Recognition of a Streptococcus mutans cyclic nucleotide-binding protein by a minibinder

The starting design is an 86-residue minibinder set against a cyclic nucleotide-binding domain-containing protein from Streptococcus mutans. Nothing here is measured in a laboratory: structures and outcomes alike are computed predictions.

Target sequence: MLISKNDYQMLRNLEDFQYLSIDRFDQLMAATRLRKAPKNHILFFKGDNRDKLFLLKSGYVKLEDTDSSGSFLYTDYVKHNTMFPYGGMFLEKIYDFSARAITDIEYFYIPVDLYESFVATNSAQIKILCQKLSRLLRLHEIRLRNVVTSRHKNIQRNLLCVCRV

Starting design: MITIVKIKEGKNDDGNKTFTFTVKFPKEDADIFASAKDAVWVDLGNGMMTVDIEIEADTPLDGLMELANNYQLSVDDPEEIVKEAQ

In silico complex, binder last:
């Protein structure tokens, strides 16, 4: 599905795109598609080729990684107007975790190679990306500190808590 | 078992919409919520406790997902959790 005028304007104003030239942004949007998926749809599995970025328009996505025993090593939740995954940008050819819709969702499906090439050649945009990655790192450092102080987790039914070691 | 037993709409000092989640949990899980030290905690006297956690959000679903992120709670069915807590 093609990008609407309202979606184009909303996306243009996001940190992820705001310093791209109009010409580059238009090229990116021409290759971007709006999609819908039902609850429990798997957007990608850990180990899949990382050829797309996603930007959530509505609903919620759970990012998760598990060890071979099925125990969770990583959990995060994505809400509207948030691009994912940031992990592995410029570095990895595969996704390092899985993504699953936990509600019905709408999202933008964005070519990774096009996005990264446009960002890599734009110093203002790459600086913004570095700042966003730094904020995410700090947030995850705080979460890691909390997990280290909690060694045991039990969560029932509607709220499941996965503690890292 | 950790559950949401109540969700109450409110506003913070800046006039922004909030939701306060009353979270019920066994006492042995209290360390999960250690960063909520300024919140209202209740010992229910039966091995369970509650804590009231206020989240600035536009909807209860947004608030629930932020709560889950902040305290690293696993949520697979957020719409049902909100429905049952209201």
């Amino acid at each position: 599905m093609l990008i609407s005028k309202n979606d184009y304007q909303m996306l243009r104003n996001l940190e992820d795109f705001q310093y791209l030239s109009i010409d580059r942004f238009d090229q990116l949007m021409a290759a971007t598609r709006l999609r819908k998926a039902p609850k429990n749809h798997i957007l990608f599995f850990k180990g899949d080729n990382r050829d797309k970025l996603f930007l959530l328009k509505s609903g919620y996505v759970k990012l998760e990684d598990t060890d071979s025993s099925g125990s969770f090593l990583y959990t995060d939740y994505v809400k509207h107007n948030t691009m994912f995954p940031y992990g592995g940008m410029f570095l990895e050819k595969i996704y390092d975790f899985s993504a699953r819709a936990i509600t019905d969702i709408e999202y933008f499906y964005i070519p990774v190679d096009l996005y990264e090439s446009f960002v890599a050649t734009n110093s203002a945009q790459i600086k913004i990306l570095c700042q966003k990655l730094s904020r995410l790192l700090r947030l995850h450092e705080i979460r890691l500190r909390n997990v280290v102080t909690s060694r045991h987790k039990n969560i029932q039914r509607n709220l499941l808590c996965v503690c890292r070691v | 078992m950790i559950t949401i037993v109540k969700i109450k709409e409110g506003k913070n000092d800046d006039g922004n919409k909030t939701f306060t989640f009353t979270v019920k949990f066994p006492k042995e899980d209290a360390d999960i919520f250690a960063s909520a030290k300024d919140a209202v905690w209740v010992d229910l006297g039966n091995g369970m406790m509650t804590v009231d956690i206020e989240i600035e959000a536009d909807t209860p679903l947004d608030g629930l997902m932020e709560l889950a992120n902040n305290y690293q709670l696993s949520v697979d069915d957020p719409e049902e959790i909100v429905k049952e807590a209201q």

The binder's first helix lies across the target's Tyr60 and Tyr77, presenting Leu61, Asp62, Met65, Ala68 and Asn69. The following loop meets basic side chains: binder Ser74 hydrogen-bonds to target Lys62, binder Asp76 pairs with target Lys62 and Arg100, and binder Asp77 pairs with target Lys39. Pro78 and Glu79, in the binder's second helix, rest on target Ile102 and Thr103, respectively. Each round mutates the best design so far, called the template.

1. By the model's reckoning, the D76K variant is a weaker binder than the template. Binder Asp76 forms salt bridges with target Lys62 and Arg100, whereas lysine finds no lasting partner, and the binder shifts. A positive charge is probably unwelcome beside these basic residues, and new hydrogen bonds elsewhere do not compensate. Aspartate stays.

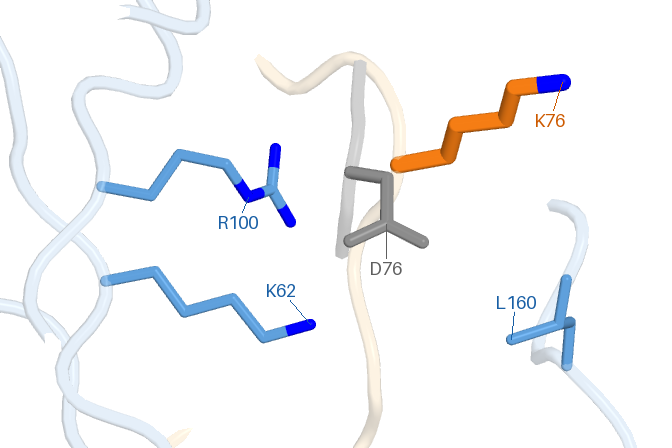
D76K, with the old side chain in gray, the new one in orange, and target Lys62, Arg100 and Leu160 in blue. Here and below, any dashes link polar atoms that lie close in one sampled model; the discussion ignores those that don't recur across predictions.

2. S74D is evaluated for its effect on binding, and the prediction is favorable. In the binder's loop, serine's hydrogen bond to target Lys62 becomes a salt bridge. Aspartate also lies against target Phe72 and Leu159, keeps the backbone pairing with Leu160 and extends it to Asn158. Better charge complementarity is a likely reason for the gain. S74D enters the template.

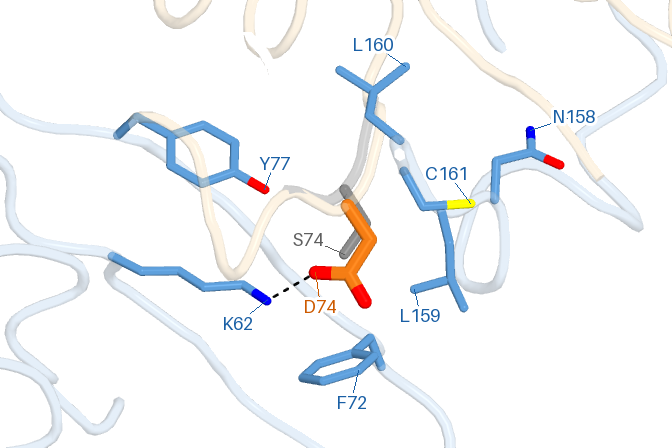
S74D among target Lys62, Phe72, Asn158, Leu159 and Leu160.

3. As a variant of the template, P78Y is predicted to bind more weakly. Tyrosine keeps proline's contact with target Ile102, hydrogen-bonds to its backbone and reaches Thr103. However, binder Asp76 loses its salt bridges, and binder Leu73 its backbone hydrogen bond to target Tyr77. Proline, at the head of the second helix, may hold the preceding loop in shape, and it is retained.

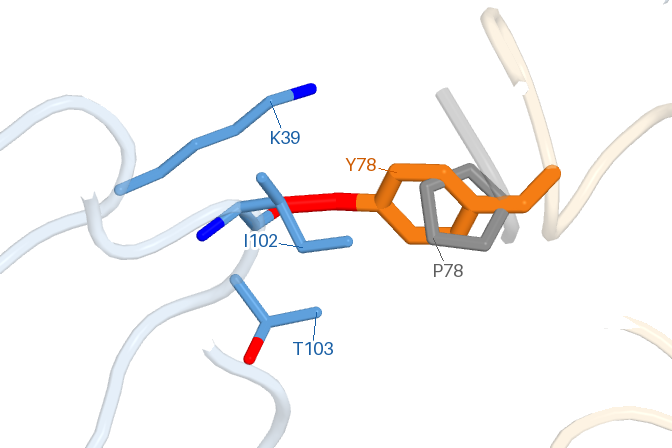
P78Y beside target Lys39, Ile102 and Thr103.

4. For M65Y, the computed call is far worse. Methionine in the binder's first helix nestles against target Tyr60 and Tyr77. Tyrosine touches these and Ile102, but the binder moves, again losing the Asp76 salt bridges and the Leu73 backbone bond. The rigid ring apparently cannot fit as the flexible chain does without displacing the loop. Met65 stays.

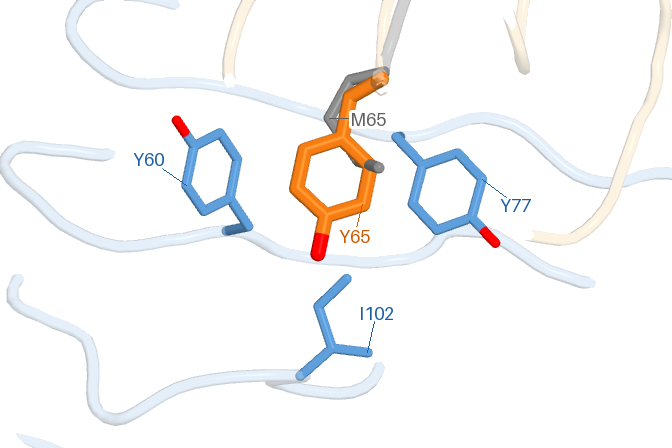
M65Y with target Tyr60, Tyr77 and Ile102.

5. By the model's reckoning, S35N/N69K/I81P binds far more weakly than the template. Binder Asn35 turns a glancing loop contact with target Asn146 into a hydrogen bond. Binder Lys69 exchanges asparagine's contacts with target Tyr77 for a salt bridge to target Asp76. Binder Pro81 gives up most of isoleucine's packing against target Leu160 and Cys161, and may distort the second helix. The binder shifts, no single mutation can be blamed, and all are dropped.

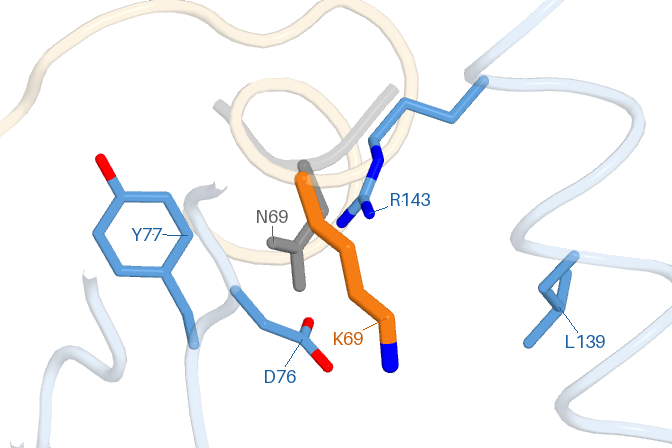
N69K near target Asp76, Tyr77 and Arg143.

6. A68M is evaluated next, and its predicted effect on binding is unfavorable. Alanine in the binder's first helix already touches target Tyr77, and methionine adds no partner. Meanwhile binder Asp76 separates from target Lys62, and binder Met1 from target Cys163. The longer side chain may crowd a close fit. Ala68 remains.

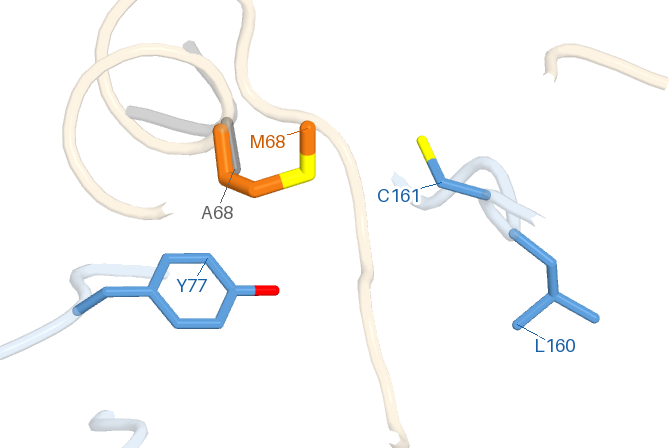
A68M with target Tyr77, Leu160 and Cys161.

7. As a variant of the template, T59Q/N69Q is predicted to be a stronger binder. Binder Gln69 preserves asparagine's hydrogen bond to the backbone of target Tyr77 and adds one to target Asp76. Binder Gln59, in a loop, loses threonine's faint contact with target Tyr60, and the binder resettles, shedding some contacts elsewhere. The longer reach of Gln69 is a plausible explanation, though neither mutation is tested alone. Both are carried forward.

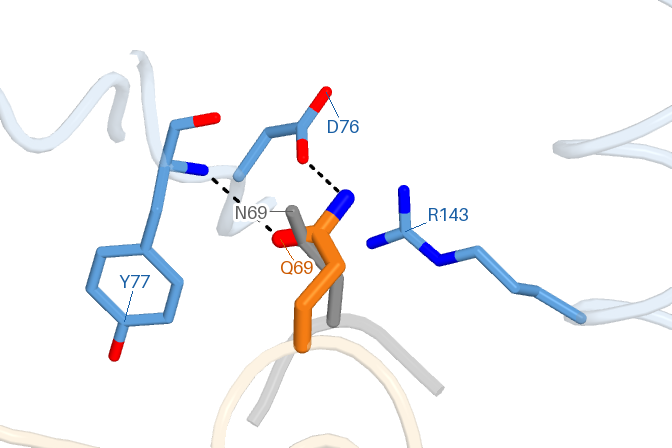
N69Q beside target Asp76, Tyr77 and Arg143.

8. For M1S/V5T/V75I, the computed call is worse. Binder Ser1 loses methionine's light touch on target Leu160 and Val162, while binder position 5 has no stable target partner either way. Binder Ile75 keeps valine's backbone bond to target Tyr77. Binder Asp74 and Ile81 lose their packing against target Phe72 and Val162, respectively. This round cannot separate the causes, and the template stands.

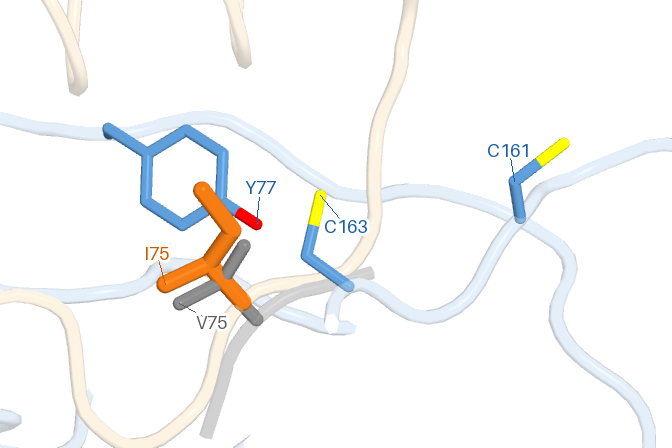
V75I with target Tyr77, Cys161 and Cys163.

9. By the model's reckoning, D29V/D31L/D74F is a weaker binder than the template. Binder loop positions 29 and 31, previously making little or no contact, now lean on target Leu159 and Arg151. Binder Phe74 gains packing and backbone pairing along the target's C-terminal stretch but forfeits the salt bridge to target Lys62. The binder moves, and its Gln69 releases the backbone of target Tyr77. Added nonpolar contact seems a poor substitute for these polar links, and the set is discarded.

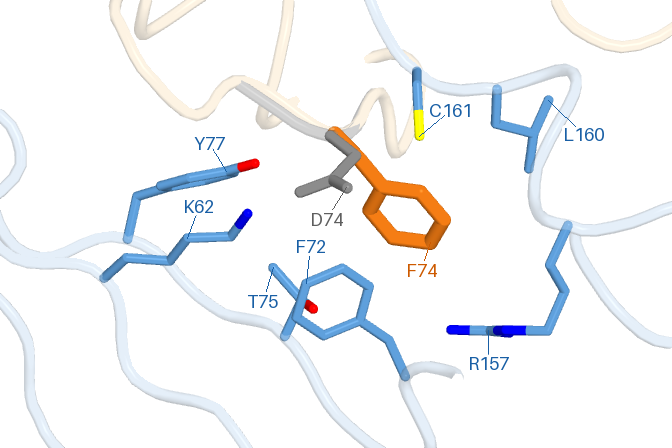
D74F among target Lys62, Phe72, Thr75, Arg157, Leu160 and Cys161.

10. D31G is evaluated for its effect on binding, and the prediction is neutral. Aspartate and glycine alike only graze target Ser150, suggesting that this binder loop side chain contributes little. The template keeps Asp31.

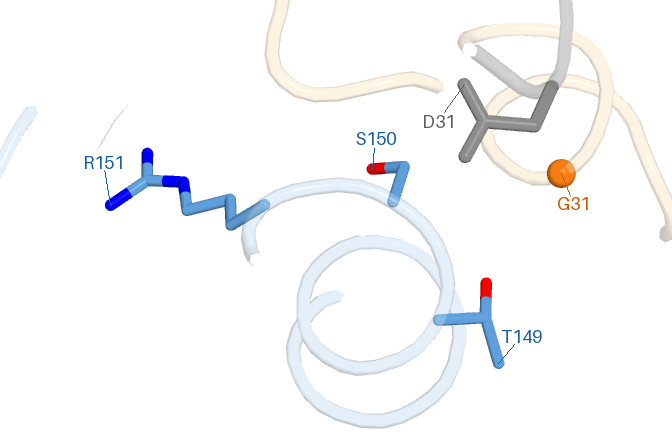
D31G near target Thr149, Ser150 and Arg151.

11. As a variant of the template, A30E is expected to bind about equally well. Neither residue at this loop position holds on to the target. Neighboring binder Asp31 gains contacts with target Ser150 and His152, while binder Ile81 leaves target Val162, changes that may offset each other. The template is unchanged.

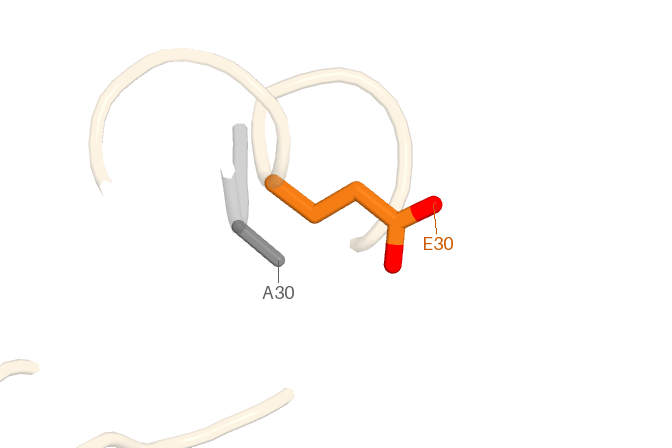
A30E, with no target residue close enough to be drawn.

12. For A30E/M49I/K83A, the computed call is better. These binder positions lie in a loop, the fourth strand and the second helix, and none engages the target consistently before or after. The binder repositions, but the contacts do not explain the gain. Since A30E alone is neutral, the other mutations or the combination presumably matter. All three join the template.

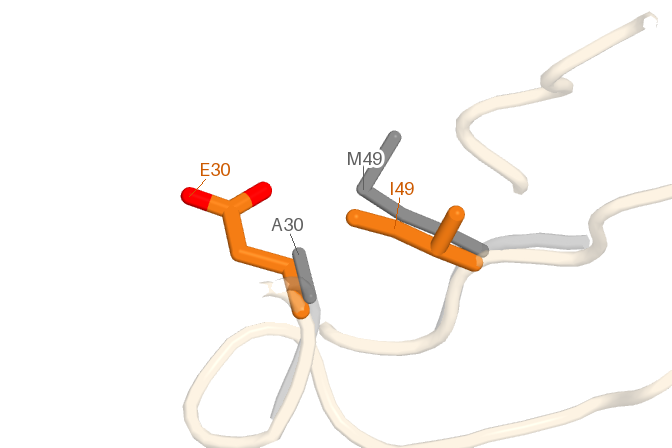
A30E and M49I, with no target residue near enough to be drawn.

13. By the model's reckoning, V75I on its own binds more weakly than the template. This loop residue keeps its backbone bond to target Tyr77 and adds one to target Lys62, yet the binder shifts and its Glu79 loses a salt bridge with target Lys39. The extra bulk may disturb how the loop sits. Val75 stays.

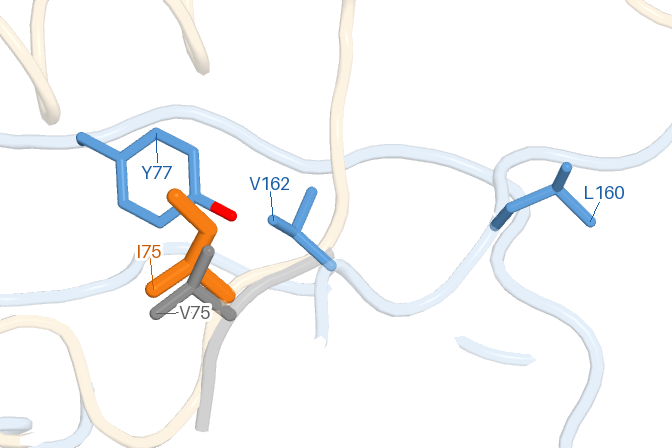
V75I beside target Tyr77, Leu160 and Val162.

14. V5T is evaluated alone, and its predicted effect on binding is unfavorable. Neither side chain makes a lasting target contact, so the effect is probably indirect, perhaps a hydroxyl unsettling the packing of the binder's first strand. As the binder moves, its Gln69 loses the bond to target Tyr77 and its Glu79 the bridge to target Lys39. Valine is retained.

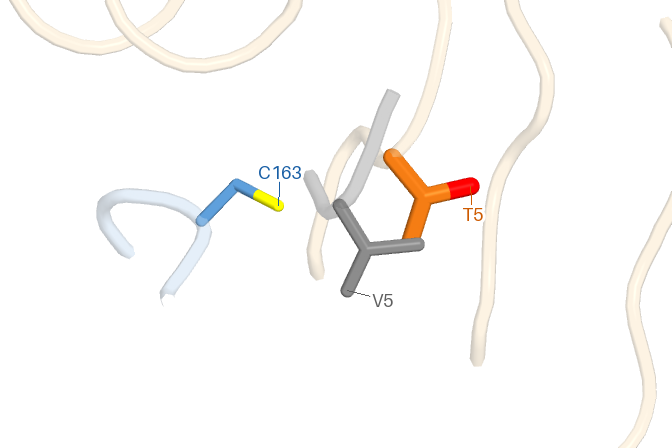
V5T with target Cys163.

15. As a variant of the template, T3L/E28Y is predicted to be a weaker binder. In the binder's first strand, Leu3 presses against target Cys161 and Cys163, where threonine only brushes Val162 and Cys163. Binder Tyr28, in a loop, loses glutamate's marginal contact with target Arg151, and the binder's Glu79 bridge breaks again. Removing an acid near arginine may contribute, but the mutations are not tested separately. Neither is kept.

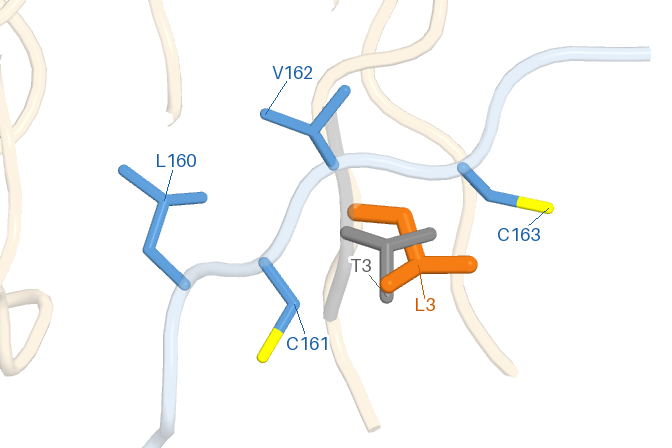
T3L alongside target Leu160, Cys161, Val162 and Cys163.

16. For M1N, the computed call is worse. The binder's N-terminal methionine rests on target Leu159 and Cys161, a nonpolar patch that probably suits the shorter, polar asparagine poorly. That contact vanishes and the binder shifts. Its Glu79 bridge also goes, although a loss shared by such different mutations may simply mark a fragile contact. Met1 stays.

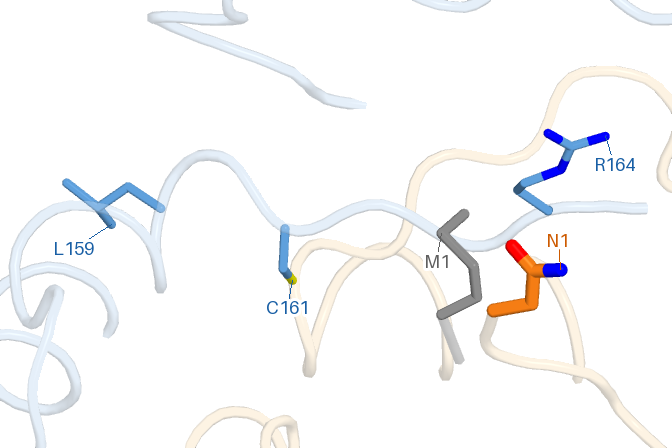
M1N near target Leu159, Cys161 and Arg164.

The best design is the template from round 12, carrying A30E/M49I/T59Q/N69Q/S74D/K83A. It is predicted to bind far better than the starting design, and its interface is modelled with confidence.

Final design: MITIVKIKEGKNDDGNKTFTFTVKFPKEDEDIFASAKDAVWVDLGNGMITVDIEIEADQPLDGLMELAQNYQLDVDDPEEIVAEAQ

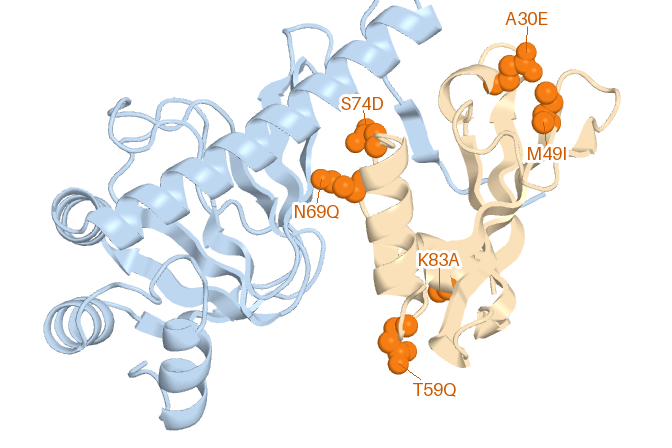
The whole final complex, with the target in pale blue, the binder in pale orange and the side chains that differ from the start as orange spheres.

The predictions favor an acidic binder loop facing the target's basic patch: Asp74 against target Lys62, and Asp76 against target Lys62 and Arg100. Single mutations support both choices. Binder Asp77 and Glu79 extend the pattern to target Lys39, though neither is varied. On the binder's first helix, the surface formed by target Tyr60 and Tyr77 appears to suit flexible Met65 and small Ala68. Binder Gln69, linking target Asp76 and the Tyr77 backbone, is favored as part of a pair with Gln59.

The predictions also favor keeping the binder's compact Val75 and Pro78, its nonpolar Met1 against target Leu159 and Cys161, and its Val5 despite the lack of direct contact. They argue against a positive charge at binder position 76, a short polar side chain at position 1, and the bulkier replacements tried at 65, 68, 75 and 78, which keep or add local contacts while salt bridges elsewhere are lost.